# Designing a helical binder for repressor protein CI

How can a small protein cover oily side chains on another protein's surface while also accommodating the backbone groups and charges among them? Burying nonpolar surface is favorable, but a polar group that loses its water generally needs a new partner. This is the problem posed by our site on repressor protein CI from Enterobacterales. All structures and binding effects here come from computation, not from measurement.

Target sequence: MKKLSERLNHAMIEMGVSSQSELARRSGVQQSIISKILSGKNETSKFSGKLASALGISADWLINGVGSMLGSNGKELNKIDASLQVDVWDESGKTGDVVLWMEQLPKHFRAYIMKKSSGVAEAPAGAIVVVDPTAKPGNGELIVTKIHNEISTYRFLEGGNGLGFLEVDDSRIPLSEITDPSCILGVAEQIFVRKLRK

Starting binder: SPPDLAGMTPAEKRAEIKRRYQQLAIQEMWIFKEQVEEAKRSAASGEEAQREINRLYRQMMQRYQQLKRQMEEELRAVQ

Co-folded model of the target and the binder:
């Protein structure tokens, strides 16, 4: 995310603050100022500290895009070998967040976190899908896509006019023909589901 | 308890141990994310929420380091 407006919008979504008026109440920043920041008409960092505090996020990340959105223990993260981290990406690109990994992965691998169930059982809500964005999908492989600015996971099926199809587990949902191959963000290499035990 | 590894090569055993410990690390990360959401809901201010999030993050990192040490010990025992 390259702009303050994009980071503020992302933070509002991720932190569950659905309205500018609610952020205004929490932050003490006038709603008209928040609106101008979100539209890109006000790029001043003057109010970003109050906004970051109200959202519970890092002011450095909001102002400058440095570090992660939650920030906080960056000094502790500096002690961890960068090769044991996988960058988290979303619909807007790198988020600045990482997933800690127990082994070294290729540097170009990306982690996507499913915000809602994808329609395939392998990638429910909260699943972490690690992809190789350079791999060509094979028949039956799982892929991460961006369609209408939404990240999801599908089964890729070869066929049709050469670009293939997207499949979900529910057979009542028709196959979706791929019309723009750029929607494919990568082939799933590993998937780890969210399990809350005990 | 680790799964029954009978019939696996040493390389396959190491891969399974790594997958198990990666899953455990992911569980700790999701526990942390839930605790962060609760801290945001219960805090009187963003500053209070941030202090609690920092504490939770340190705890999660401590558990991650413990898991990594345990994984390394199991990997050394593979024959």

The binder has 79 residues and meets the target with two helices. The first lies against target V99 to M102, I128 and F192 to K195. The second runs past target L70 to I80 and also reaches L100 to M102. Each variant is built on the current lead, the best design so far, and compared with it.

## 1. Q to E at position 59

Binder Q59, in the second helix, has no stable contact with the target. The predicted verdict on replacing it with E is an equivalent binder, so the lead is unchanged.

E59 finds no partner either, and the added charge probably just faces water. Elsewhere, binder Q50 loses a hydrogen bond to the backbone of target L70, at no apparent cost.

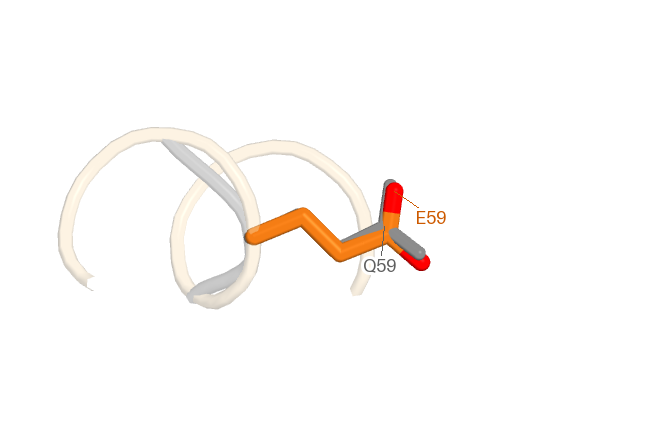
Q to E at binder position 59, with no target residue near enough to draw; in the close-ups, old side chains are gray, new ones orange and target residues blue. The close-ups each come from a single predicted structure, whose polar contacts are dashed; the text follows the consensus of the predictions, so the two can differ.

## 2. Y to H at position 21

Binder Y21, in the first helix, only grazes target M102. The H variant is predicted to bind no differently from the current lead and is set aside.

The smaller ring rests against M102, and binder Y57 gains contact with target I80, while the Q50 hydrogen bond again disappears. These small changes may offset one another, or may each matter little.

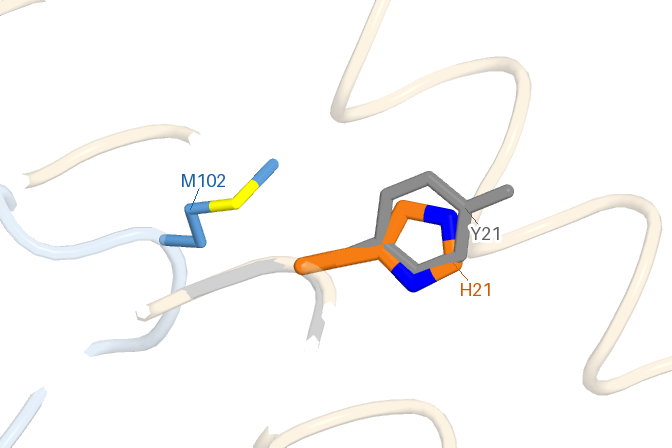
Y to H at binder position 21, beside target M102.

## 3. I to L at position 26

Binder I26, in the first helix, sits against target I128 and F192. Compared with the current lead, the binder carrying L shows a predicted gain in affinity, and it becomes the new lead.

L26 keeps those partners and also reaches target W101. Leucine branches one carbon farther from the backbone than isoleucine, which plausibly fits this hydrophobic patch better and generally suits a helix. The binder also shifts: its W30 trades target I113 for V193, its Y64 reaches target L84, and its Q50 and L67 lose contacts. The benefit may therefore extend beyond the substituted residue.

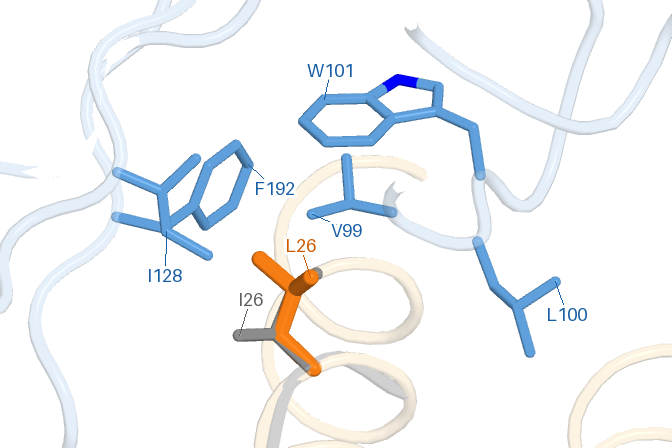
I to L at binder position 26, with target V99, L100, W101, I128 and F192.

## 4. M to Q at position 29

Binder M29, one helical turn along, lies against target V99. The substitution to Q is predicted to be beneficial, and we carry it forward.

Q29 packs against target L100 and hydrogen-bonds to its backbone. The likely lesson is that even a hydrophobic stretch has polar backbone groups, which an amide can satisfy far better than methionine can. As the binder resettles, its Q22 gains packing with target M102 and its M61 with L100. Binder K33 loses a salt bridge to target D97, and Y64 leaves target L84.

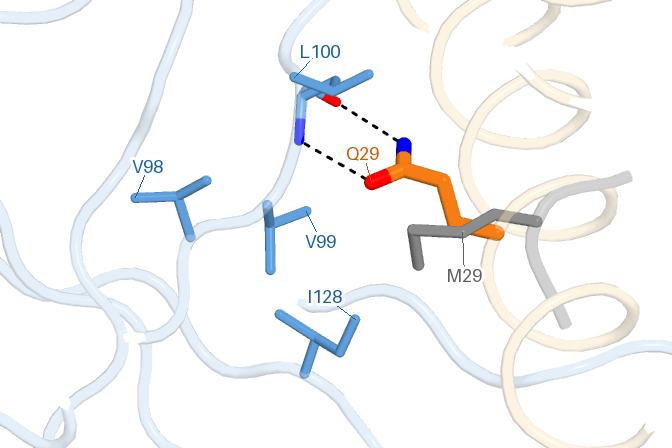
M to Q at binder position 29, with target V98, V99, L100 and I128.

## 5. Q to D at position 27

Binder Q27 lies along target K195 and hydrogen-bonds to its backbone. Changing it to D seems not to matter for predicted binding, and the lead keeps Q.

The shorter D27 loses that bond and only brushes K195. Either the bond is worth little, or a negative charge near the lysine compensates for it.

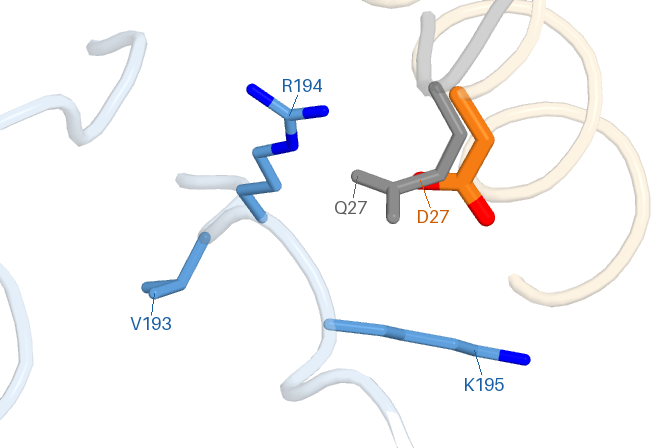
Q to D at binder position 27, with target V193, R194 and K195.

## 6. E to K at position 34

Binder E34, in the first helix, forms a salt bridge with target R194. With K here, the binder is predicted to underperform the current lead, so the substitution is dropped.

K34 has no lasting contact with the target, and the binder shifts. The probable cause is electrostatic: reversing the charge removes an attraction and puts a positive group near a positive arginine.

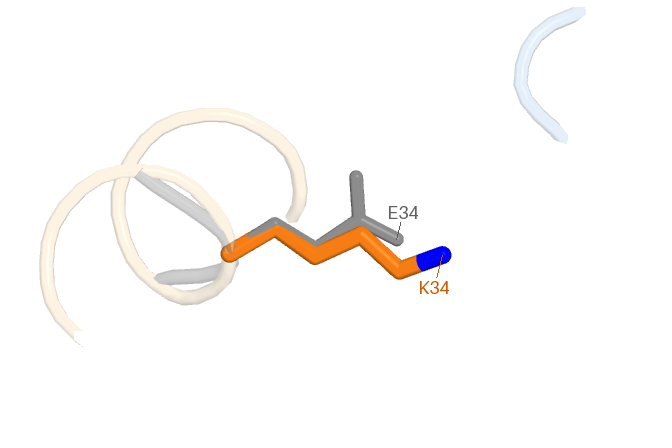
E to K at binder position 34, with no target residue near enough to draw.

## 7. I to R at position 31 and E to D at position 34

Binder I31 just touches target R194, the salt-bridge partner of E34. The predicted verdict on this pair of substitutions is an improved binder, and both enter the lead.

R31 makes similarly marginal contact, and D34 keeps the salt bridge, so the contacts do not explain the gain. A shorter acid might hold the arginine more favorably, or R might suit an exposed position better than I, but we cannot separate the two effects.

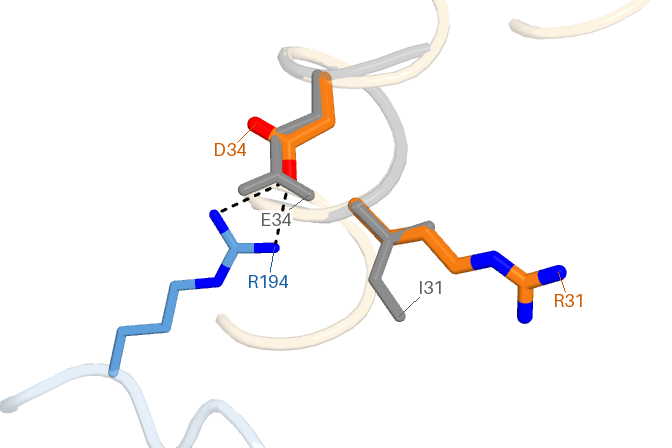
I to R at binder position 31 and E to D at position 34, beside target R194.

## 8. Y to L at position 21

Binder Y21 still sits at the fringe of target M102. The L variant is expected to bind about as well as the current lead and is not retained.

The binder moves, but L21 also only skims M102. Since Y, H and L perform alike, this position probably contributes little.

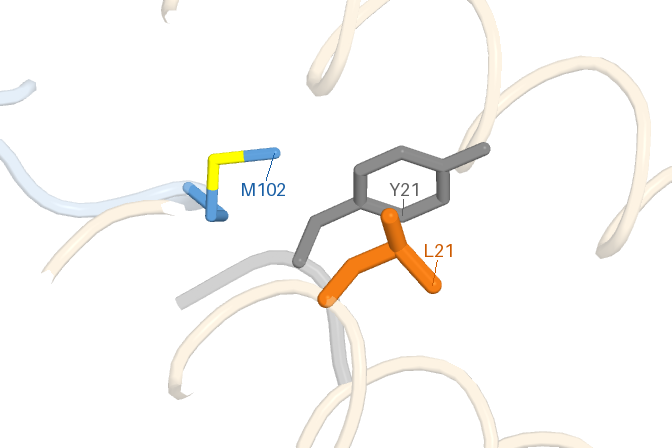
Y to L at binder position 21, beside target M102.

## 9. Q to E at positions 22 and 29

Binder Q22 packs against target W101, M102 and F192, and hydrogen-bonds to W101 and the M102 backbone. Binder Q29 bonds to the backbone of target L100. With E at both positions, the binder shows a large predicted loss of affinity, and the lead stands.

No reliable bound arrangement emerges, so there are no new contacts to interpret. Glutamate resembles glutamine in shape, but it cannot ordinarily donate a hydrogen bond and is costly to bury. The nearby target E103 might also repel binder E22. Either substitution, or both, could be responsible.

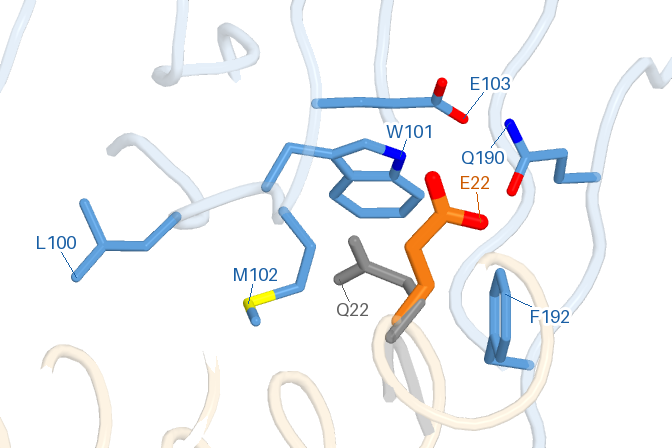
Q to E at binder position 22, laid onto the earlier design's pose, with target L100, W101, M102, E103, Q190 and F192.

## 10. Q to I at position 22 and Y to W at position 64

Binder Q22 makes the contacts just described. Binder Y64, in the second helix, rests on target I80, L100 and M102 and hydrogen-bonds to the W101 backbone. Together, the substitutions are predicted to be inconsequential, and neither is kept.

I22 preserves the packing and touches target E103, but gives up the hydrogen bonds. W64 retains the tyrosine's contacts and extends to target L84. The binder shifts, and its K18 loses a salt bridge to E103. Extra nonpolar contact may balance the lost polar interactions; at least alongside W64, position 22 works without an amide.

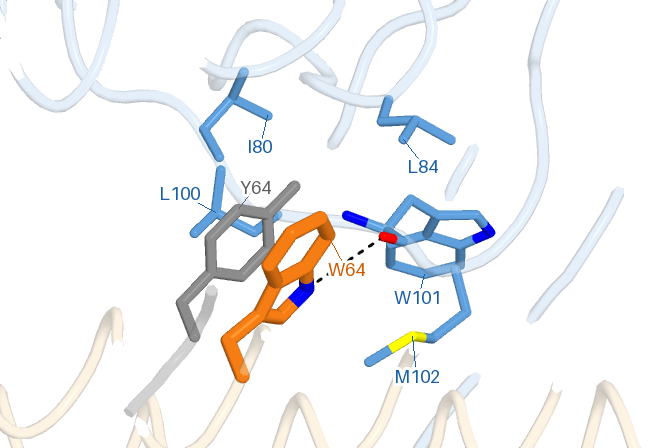
Y to W at binder position 64, with target I80, L84, L100, W101 and M102.

## 11. Q to Y at position 22, Q to F at 29, R to Q at 31 and E to N at 47

Binder Q22 and Q29 engage target L100 to M102. Binder R31 grazes target R194, while E47, in the second helix, has no regular partner. This combination seems to hurt predicted binding severely and is discarded.

The modelling cannot place this variant on the target with confidence. Bulky rings may crowd the spaces the glutamines occupy, and F29 could not hydrogen-bond to the target backbone. These are reasonable suspects, though no individual substitution is isolated.

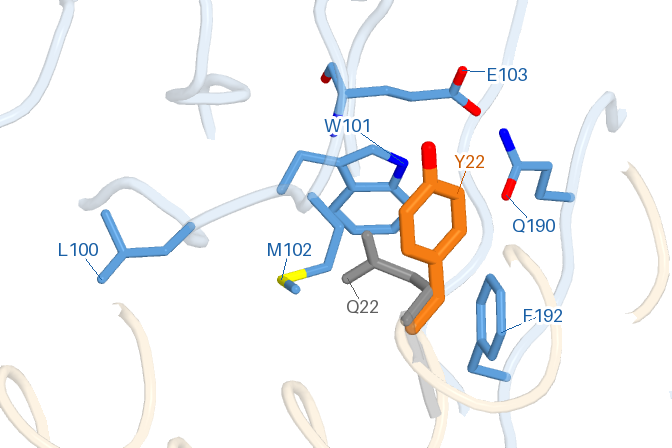
Q to Y at binder position 22, laid onto the earlier design's pose, with target L100, W101, M102, E103, Q190 and F192.

## 12. D to E at position 34, E to R at 47, N to V at 54 and R to H at 58

Binder D34 pairs with target R194, whereas E47, N54 and R58 in the second helix have no persistent contacts. The variant is predicted to underperform the current lead, which stays in place.

E34 maintains the salt bridge, and R47 hydrogen-bonds to the backbone of target S53. V54 and H58 lightly touch target N73 and E76, respectively. These contacts do not account for the loss. It could reflect a preference for D at 34, or valine's poorer fit to a helix, among other possibilities.

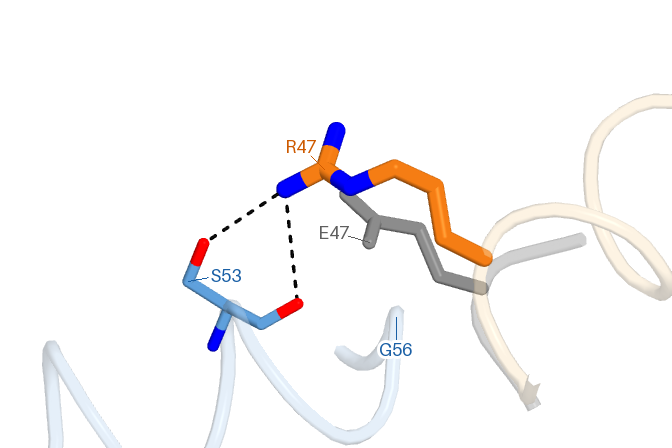
E to R at binder position 47, with target S53 and G56.

## 13. R to Y at position 31 and R to Q at position 58

Binder R31 is at the edge of target R194, and R58 has no stable partner. The predicted verdict is an equivalent binder, so both arginines stay.

Although the binder moves, Y31 remains marginal and Q58 remains unengaged. This suggests that neither position specifically needs a positive charge in this lead.

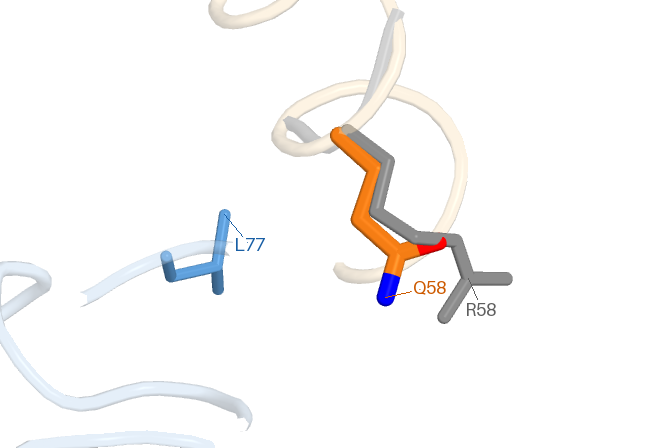
R to Q at binder position 58, near target L77.

## 14. Q to K at position 65

Binder Q65, in the second helix, brushes target I80. The K variant is predicted to be no different in binding and is not adopted.

K65 brushes target N78 instead. One long polar side chain probably serves as well as another at this rim of the interface.

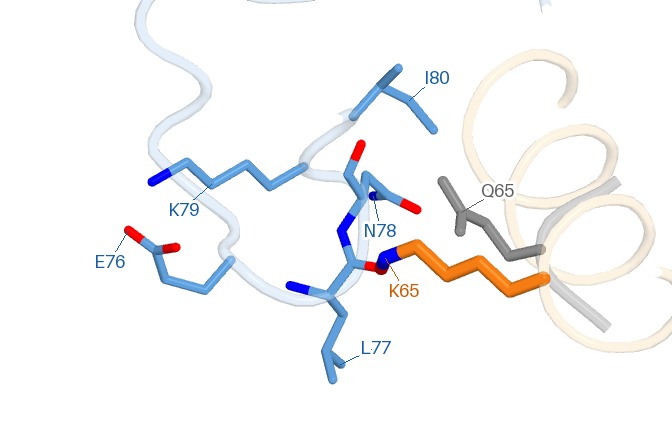
Q to K at binder position 65, with target E76, L77, N78, K79 and I80.

## 15. A to S at position 25, S to E at 45, Y to L at 57 and M to I at 61

Binder A25 lies against target M102, and M61 against target I80 and L100. Binder S45, in the loop between the helices, and Y57 have no steady partners in the current lead. With all four substitutions, the binder shows a predicted gain in affinity and takes over as lead.

S25 stays on M102, L57 grazes target L70, and I61 packs against target E76, L77 and I80. The binder shifts so that its K40 packs against target E14 and hydrogen-bonds to that residue's backbone. Better seating of the helices may outweigh two new like-charge approaches, binder E45 to target E22 and binder E37 to target E14. The credit belongs to the set.

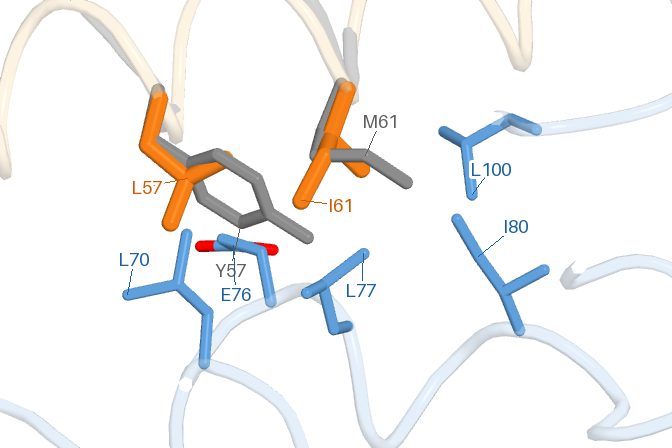
M to I at binder position 61 and Y to L at position 57, with target L70, E76, L77, I80 and L100.

## 16. E to N at position 45

Binder E45 lies close to the similarly charged target E22. Substituting N is predicted to be inconsequential, and the lead retains E.

N45 has no stable contact, so the like-charge pairing is gone. Binder L57 gains packing with target N73 and E76, and R58 forms a salt bridge with E76, without a net benefit. Water probably softens the repulsion at this loop, and E45 is unlikely to explain the preceding gain.

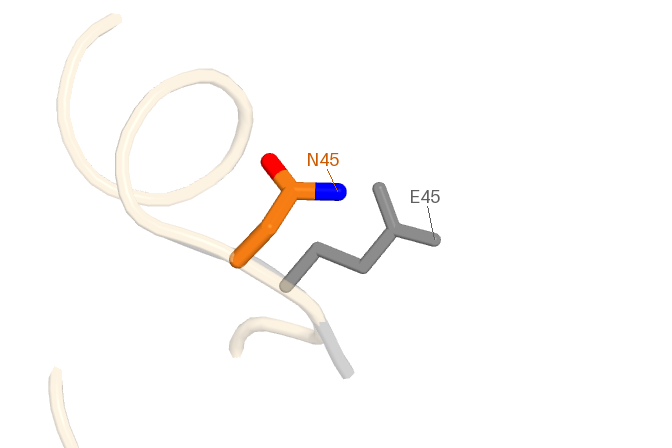
E to N at binder position 45, with no target residue near enough to draw.

## What the predictions favor

The best design overall is variant 15, which differs from the start by S25, L26, Q29, R31, D34, E45, L57 and I61. It is predicted to bind far better than the starting design, with a confidently modelled interface.

Final binder: SPPDLAGMTPAEKRAEIKRRYQQLSLQEQWRFKDQVEEAKRSAAEGEEAQREINRLLRQMIQRYQQLKRQMEEELRAVQ

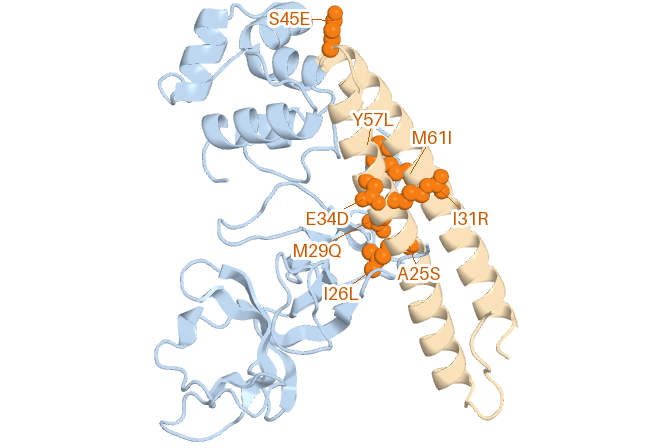
The final complex, with the target in pale blue, the binder in pale orange and side chains that differ from the start as orange spheres.

The predictions favor a hydrophobic center on the first helix, with leucine at binder position 26 against target W101, I128 and F192. Binder W30, never varied, packs alongside it. Around this center, they favor glutamine at 29 to reach the target L100 backbone, and an acid at 34 to pair with target R194. Glutamine serves at 22, as does isoleucine when accompanied by W64.

On the second helix, the models place a nonpolar side chain at 61 against target L77 and I80, and an aromatic hydrogen-bond donor at 64 against target L100 to M102. Binder positions 21, 27, 31, 45, 58, 59 and 65 appear more tolerant.

The predictions argue against a positive charge at 34. They also warn against acids or bulky rings at 22 and 29, although these were tried only in combination. Above all, they favor side chains matched in shape and polarity to the center of the site, since extra contacts at the rim often bring no predicted gain.